The target is a DNA-binding response regulator of the OmpR family from Sphingobacteriaceae, possibly a single domain of it.

Target sequence: MKRILVIEDDQDIADIVEYALTEKYMVQTQTDNNLILNSIENFTPDLIMLDNQLGQKNAPEIIKQIKSVDAYKNIPFVLFSGHHDIKRIAIEIDADAYLAKPFSLVDLYSCIDLVLTDCA

Starting binder sequence: QLNLDAELVKILEVIIKAVNFDEDKIDKVLWFTDSPNGEAAFLVRTKDGEKILLTQDFEKDDDSGKYTPKVKIEEVTPDTLKKYLEIYKILQ

Predicted complex (target, then binder):
Amino acid sequence: MKRILVIEDDQDIADIVEYALTEKYMVQTQTDNNLILNSIENFTPDLIMLDNQLGQKNAPEIIKQIKSVDAYKNIPFVLFSGHHDIKRIAIEIDADAYLAKPFSLVDLYSCIDLVLTDCA
Amino acid sequence: QLNLDAELVKILEVIIKAVNFDEDKIDKVLWFTDSPNGEAAFLVRTKDGEKILLTQDFEKDDDSGKYTPKVKIEEVTPDTLKKYLEIYKILQ
């Protein structure tokens, strides 16, 4: 069963994404940007869903932190944002996919399945 | 801004008007689900921090066999959230 780490500081969104995904995936959420590397170490995710903004850090800063660790640099990730310019940001940070907020359940599952299949 | 496409905005506006919900209270749509049949659910967070479900479904009239729209506001509970996630799962 594939393991999805959801990095999201809005607890309502994090809870809903976890609730929607736990039938098919193992899911952990992380809302604290200081604990991201600890979560990756302890959970060993197959895919990371990342919000564009987490507290004081933005997605480019968080991805740079994750990729600074060789063991984590190849974990595929999905940019998960309500930002109107989400496509440009996803290209800038070399995200494997992006998913606009608010999302449909179909798009959520399709996005995750596609990334996990292509990066498998 | 709700950040929804035009078709979803039209559906949400129909629901809002039908249940006489004050759309100025909406802070954010958290998620939605819909179907080709026009069934829809929108999980909404209000500016006061409440979470509600704004839903459109269809009920079959036993006498005519026709479907009529049923629109409602529901509280978000584990049971109502699970209900809408399970109903729309079949359409995926």

All structures and binding effects described here were predicted by computation, and none was measured in a laboratory.

## Variant 1: F32T and L85V

With F32T and L85V in the binder, predicted affinity was far lower. Phe32, on the binder's first strand, had lain against target Pro102, Phe103 and Ser104 and formed a backbone hydrogen bond with Phe103. Leu85, on its second helix, had touched target Tyr19 and Leu105. Both replacements removed nonpolar surface, a plausible cause, but the variant could not be placed reliably on the target. The starting design remained the running best.

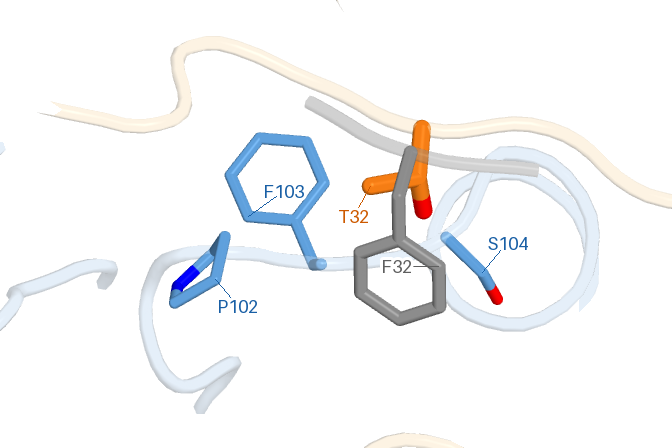
F32T beside target Pro102, Phe103 and Ser104, with the old side chain in gray, the new one in orange and target residues in blue. In every panel, a dashed line is a polar contact in that particular model; the text follows the consensus of the predictions, so the two can differ.

## Variant 2: T33V

T33V ranked better and became the running best. Thr33, on the binder's first strand, had made no consistent target contact, and valine only grazed target Val106. Elsewhere, binder Trp31, Ile90 and Leu91 gained target Leu105, Val106 and Tyr109, respectively, while binder Leu85 left Tyr19. Exchanging a hydroxyl for a methyl group may have helped the binder settle against this nonpolar patch.

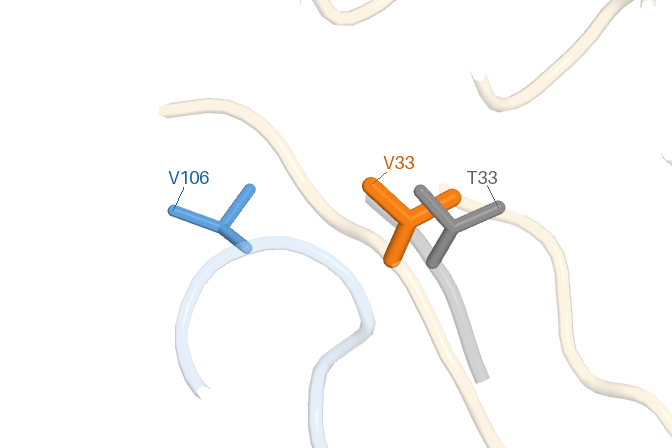
T33V with target Val106.

## Variant 3: V33I and K51Y

Computed binding went down sharply with V33I and K51Y, and neither was kept. Isoleucine added bulk where binder Val33 had skimmed target Val106. Tyrosine removed the charge with which Lys51, on the binder's third strand, had formed a salt bridge to target Asp12. No dependable bound structure emerged, leaving the cause open.

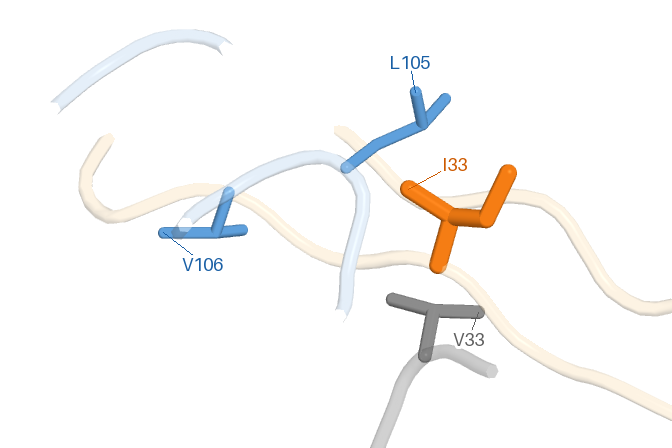
V33I with target Leu105 and Val106.

## Variant 4: L81E and I90L

L81E and I90L, both on the binder's second helix, greatly underperformed the running best in silico and were dropped. Leu81 had rested on target Tyr19, and Ile90 on Leu105, Val106 and Tyr109. Putting a carboxylate into a nonpolar contact seemed the harsher change, but the binding mode was uncertain and neither replacement was tested alone.

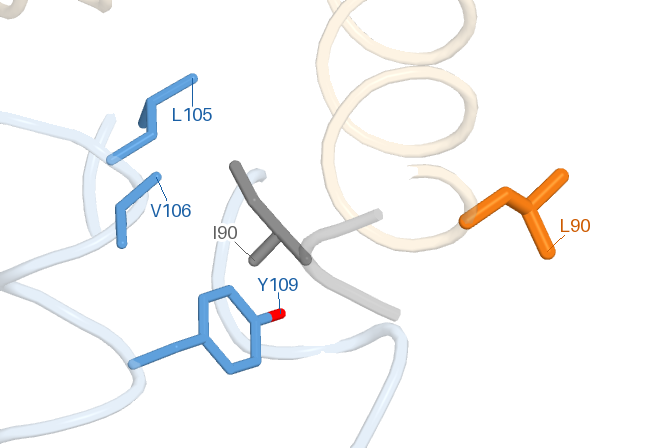
I90L, laid onto the earlier design's pose, with target Leu105, Val106 and Tyr109.

## Variant 5: L85V

On its own, L85V ranked worse and was not retained. Binder Leu85 had packed against target Leu105 and Tyr109, whereas the shorter valine just reached Tyr19 and Leu105. Binder Ile90 also lost target Leu105, Val106 and Tyr109. Binder Tyr88 picked up Leu105 and Val106, and Lys89 formed a salt bridge with target Glu23, apparently without compensating. In this arrangement, leucine's reach seemed to matter.

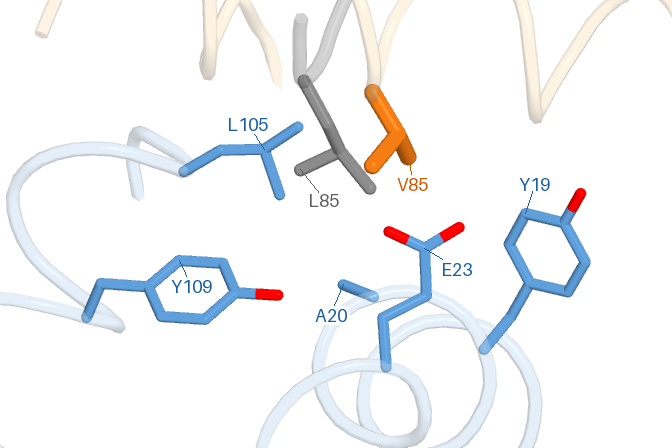
L85V among target Tyr19, Ala20, Glu23, Leu105 and Tyr109.

## Variant 6: F32L and L91Q

F32L with L91Q was predicted to destabilize the complex severely, so the running best stood. Binder Phe32 had covered target Pro102 to Ser104, its backbone bonded to Phe103 and Leu105. Binder Leu91 had leaned on target Glu23 and Tyr109. Losing the flat ring or making position 91 polar could each have weakened packing, but no trustworthy pose was available to tell.

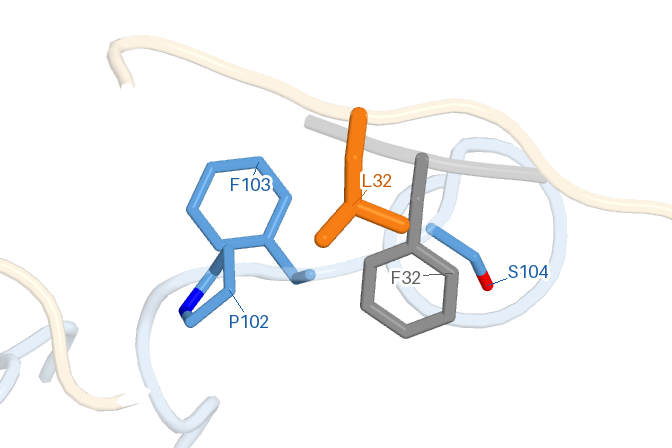
F32L beside target Pro102, Phe103 and Ser104.

## Variant 7: Q1G and W31L

Predicted affinity was higher with Q1G and W31L, and both were carried forward. Binder position 1 had no lasting target contact before or after. On the first strand, Leu31 reached the same target residues as tryptophan had: Ile16, Phe103 and Leu105. Binder Asn3, Leu85 and Leu91 gained target Pro102, Glu23 and Lys24, respectively. The smaller side chain may have allowed closer seating, although its effect was not isolated.

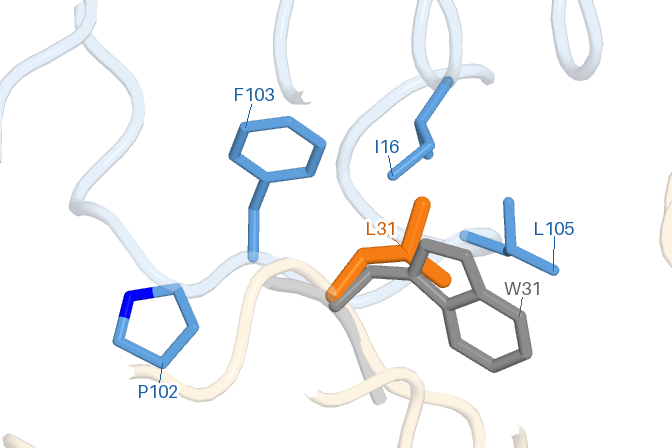
W31L among target Ile16, Pro102, Phe103 and Leu105.

## Variant 8: K70P and L85V

The combination of K70P and L85V ranked far worse and was discarded. Binder Val85 kept target Leu105 and Tyr109 but lost Glu23, and binder Ile90 again came away from Leu105, Val106 and Tyr109. Position 70 did not engage the target with either residue. Proline, however, cannot donate a backbone hydrogen bond and may have disturbed the binder's fourth strand.

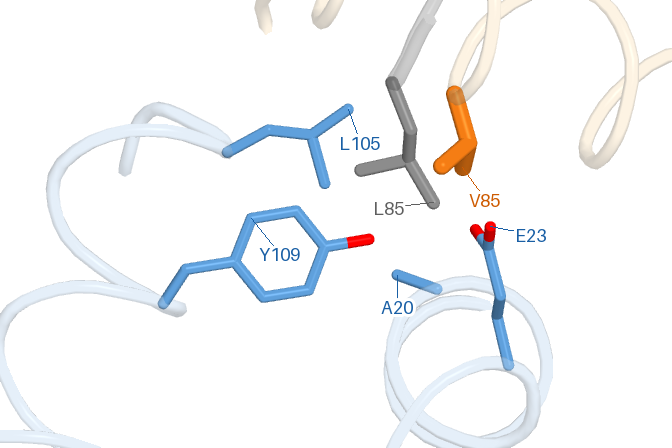
L85V with target Ala20, Glu23, Leu105 and Tyr109.

## Variant 9: F32Y and K51I

F32Y together with K51I underperformed in silico, leaving the running best unchanged. Binder Tyr32 preserved the packing and backbone bonds of phenylalanine. Ile51 still touched target Asp12 but could not form lysine's salt bridge. Binder Arg45 also stopped packing against Asp12, and Leu85 lost target Glu23 and Tyr109. These losses together may have accounted for the decline.

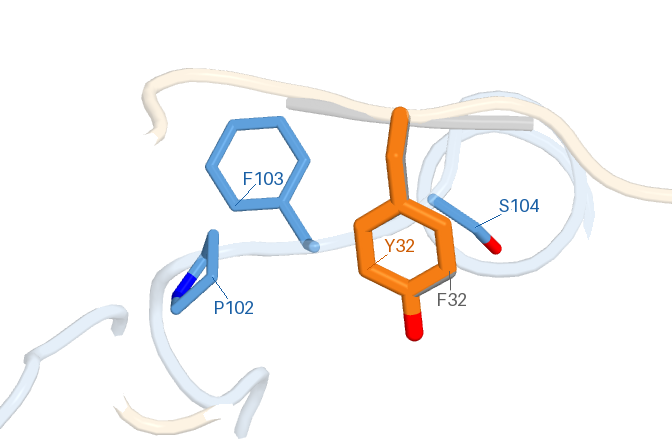
F32Y beside target Pro102, Phe103 and Ser104.

## Variant 10: E7K and L85V

Computed binding went down with E7K and L85V, and the pair was set aside. The charge reversal on the binder's first helix made no steady target contact. Val85 only brushed target Leu105 and Tyr109, where leucine had packed against both and against Glu23. Binder Arg45, Lys82 and Leu91 lost packing with target Asp12, Glu23 and Lys24, respectively, suggesting a looser fit.

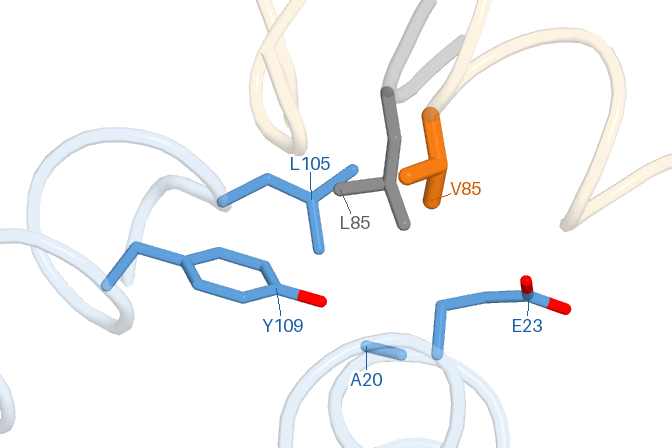
L85V near target Ala20, Glu23, Leu105 and Tyr109.

## Variant 11: F32G and L85F

Predicted affinity was much lower for F32G with L85F, and neither was adopted. Glycine stripped away the binder's ring over target Pro102 to Ser104 and probably made the strand more flexible. Phenylalanine added bulk where binder Leu85 had met target Glu23, Leu105 and Tyr109. Without a credible modelled complex, the two effects could not be separated.

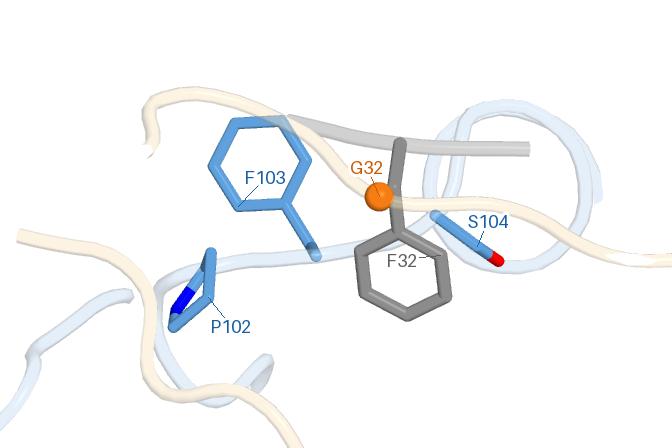
F32G, laid onto the earlier design's pose, with target Pro102, Phe103 and Ser104.

## Variant 12: F32Y and Y88M

F32Y paired with Y88M outperformed the running best in silico and took its place. Binder Tyr32 again kept phenylalanine's contacts. On the second helix, Met88 lightly touched target Leu105, where tyrosine had made no steady contact.

Binder Leu85 now lay on target Ile16 and Tyr19, and Lys89 formed a salt bridge with target Glu23, although binder Glu86 also approached that like charge. Binder Arg45, Pro78 and Lys82 lost packing with target Asp12, Tyr19 and Glu23, respectively. Flexible methionine may have let the helix reseat, but neither replacement could be credited alone.

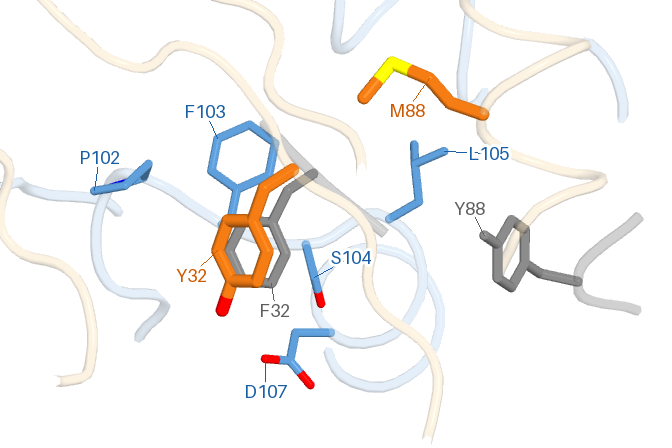
F32Y and Y88M with target Pro102, Phe103, Ser104, Leu105 and Asp107.

## Variant 13: K51I and L85V

K51I and L85V were together predicted to stabilize the complex, giving a new running best. Binder Ile51 touched target Asp12 without the salt bridge, while Val85 kept target Ile16 and Tyr19 and added Ala20. Binder Lys82 gained Tyr19, and Lys89 exchanged a hydrogen bond to target Tyr109 for bonds to the backbone of Tyr19 and Ala20.

Both replacements had earlier appeared only in poorer variants. Position 85 now faced a different surface, so a shortening that had cost contact near target Leu105 and Tyr109 may here have drawn the helices closer.

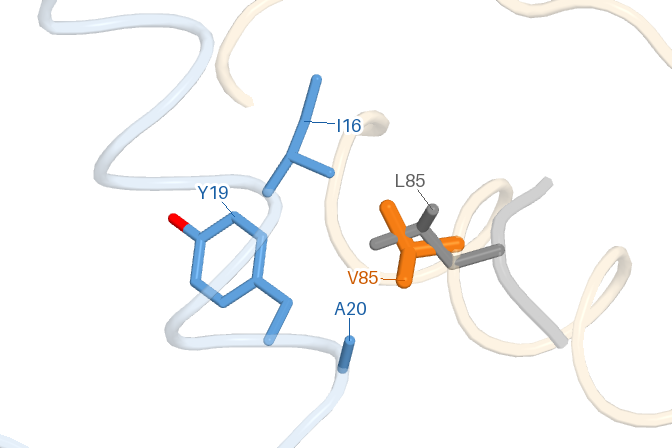
L85V against target Ile16, Tyr19 and Ala20.

## Variant 14: V71A

V71A left computed binding essentially unchanged and was not carried forward. Neither valine nor alanine at this site on the binder's fourth strand engaged the target, consistent with the neutral result.

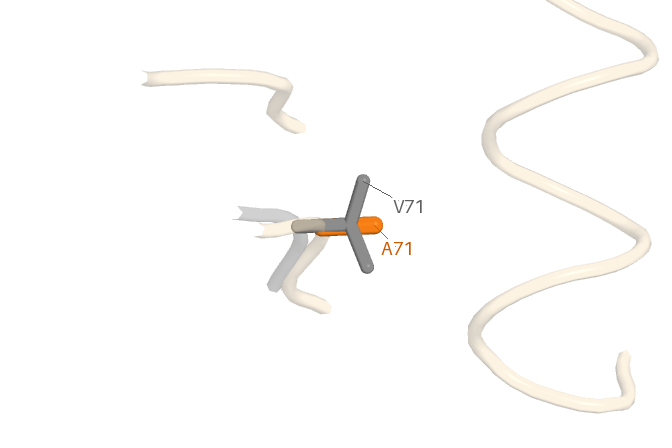
V71A, with no target residue close enough to be drawn.

## Variant 15: N3G and D61N

N3G with D61N ranked about level with the running best, which was retained. Asn3, in the binder's opening loop, had hydrogen bonded to the backbone of target Lys101 and packed against Pro102, whereas glycine merely grazed Pro102. Binder position 61 made no steady contact either way, and Gln92 gained packing with target Leu105. The loop's hydrogen bond appeared dispensable.

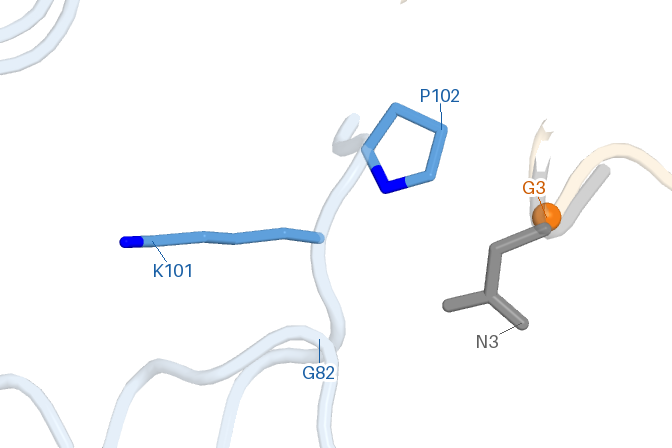
N3G near target Gly82, Lys101 and Pro102.

## Variant 16: N3G and I90A

Predicted affinity hardly moved with N3G and I90A, and neither was kept. Binder Gly3 again gave up the bond to target Lys101 and most contact with Pro102. Binder Ile90, once packed against the target, no longer touched it consistently, which probably explained why alanine was tolerated.

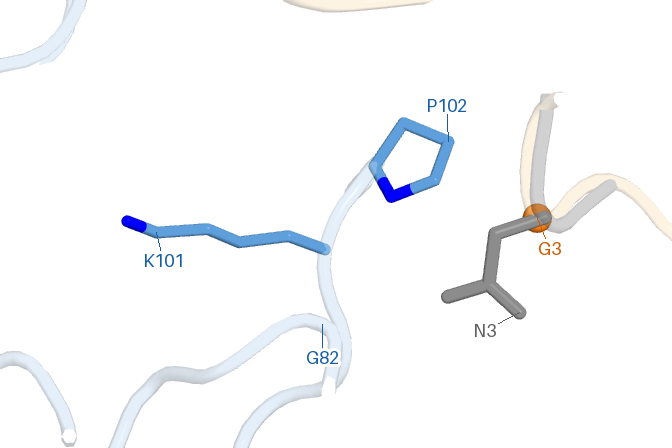
N3G with target Gly82, Lys101 and Pro102.

## Variant 17: L43V and R45L

L43V and R45L, on the binder's second strand, sent computed binding steeply down and were rejected. Val43 retained target Ile16, but Leu45 lost arginine's salt bridges to target Asp10 and Asp12. The binder shifted: Leu30 and Leu81 left Ile16, and Asn3 lost its bond to target Lys101, while Val76, Pro78 and Lys82 found target Ile16, Tyr19 and Glu23, respectively. With Lys51 already gone, Arg45 may have been an essential anchor at the acidic patch, though the shortening at 43 could have contributed.

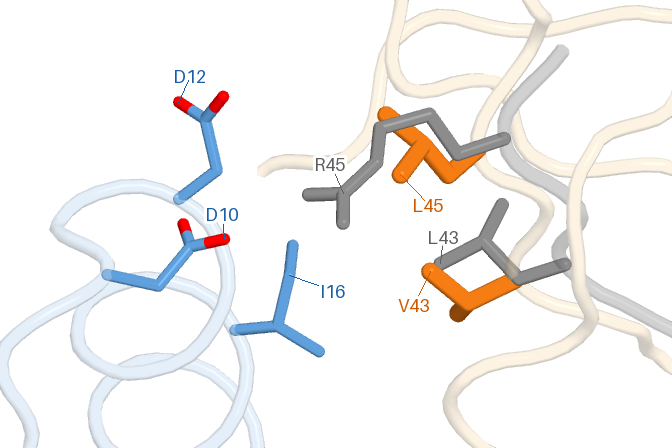
L43V and R45L with target Asp10, Asp12 and Ile16.

## Variant 18: V29I and K82L

V29I with K82L ranked far worse, and the running best held. Ile29, on the binder's first strand, still met target Pro102, and Leu82, on its second helix, still met target Tyr19. Binder Val85 lost target Ile16, but this modest change did not explain so large a drop.

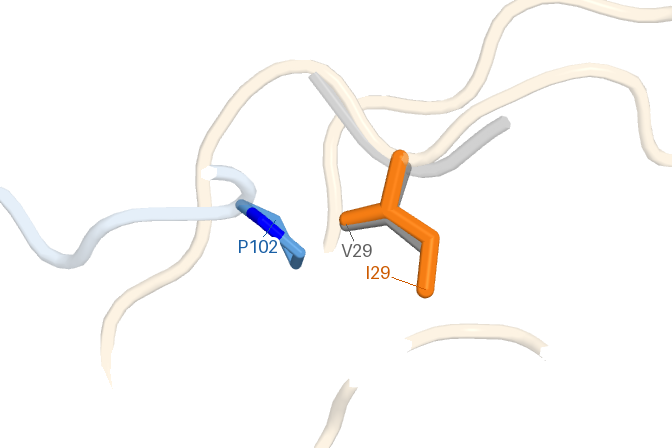
V29I against target Pro102.

## The resulting design and the target's preferences

The best design overall was variant 13, carrying Q1G, W31L, F32Y, T33V, K51I, L85V and Y88M. It ranked far better than the starting design, and its interface was predicted with confidence.

Final binder sequence: GLNLDAELVKILEVIIKAVNFDEDKIDKVLLYVDSPNGEAAFLVRTKDGEIILLTQDFEKDDDSGKYTPKVKIEEVTPDTLKKYVEIMKILQ

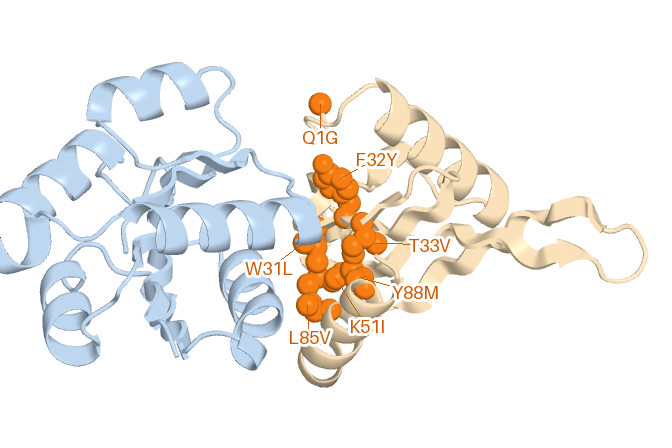
The whole final complex, with the target in pale blue, the binder in pale orange and side chains that differ from the start as orange spheres.

The predictions favored a nonpolar first strand in the binder, with Val29 on target Pro102, Leu30 on Ile13 and Ile16, Leu31 on Ile16, Phe103 and Leu105, and Val33 on Leu105. At binder position 32 they favored phenylalanine or tyrosine, covering target Pro102 to Ser104 while the backbone bonded to Phe103 and Leu105.

On the binder's second helix, they favored Leu81 and a compact Val85 against target Ile16 and Tyr19, with Lys82 on Tyr19 and Lys89 reaching the backbone of Tyr19 and Ala20. Valine was favored only once the helix had reseated, and alongside K51I. On the second strand, they favored Leu43 against target Ile16 and a positive Arg45 facing Asp10 and Asp12. Binder positions 3, 71 and 90 tolerated smaller residues in the final arrangement.

The predictions argued against a nonaromatic residue at binder position 32, a negative charge at 81, proline at 70 and loss of the charge at 45, as well as the pairs V33I with K51Y and V29I with K82L. Each of these cautions came from a double replacement, so none was established for a single residue.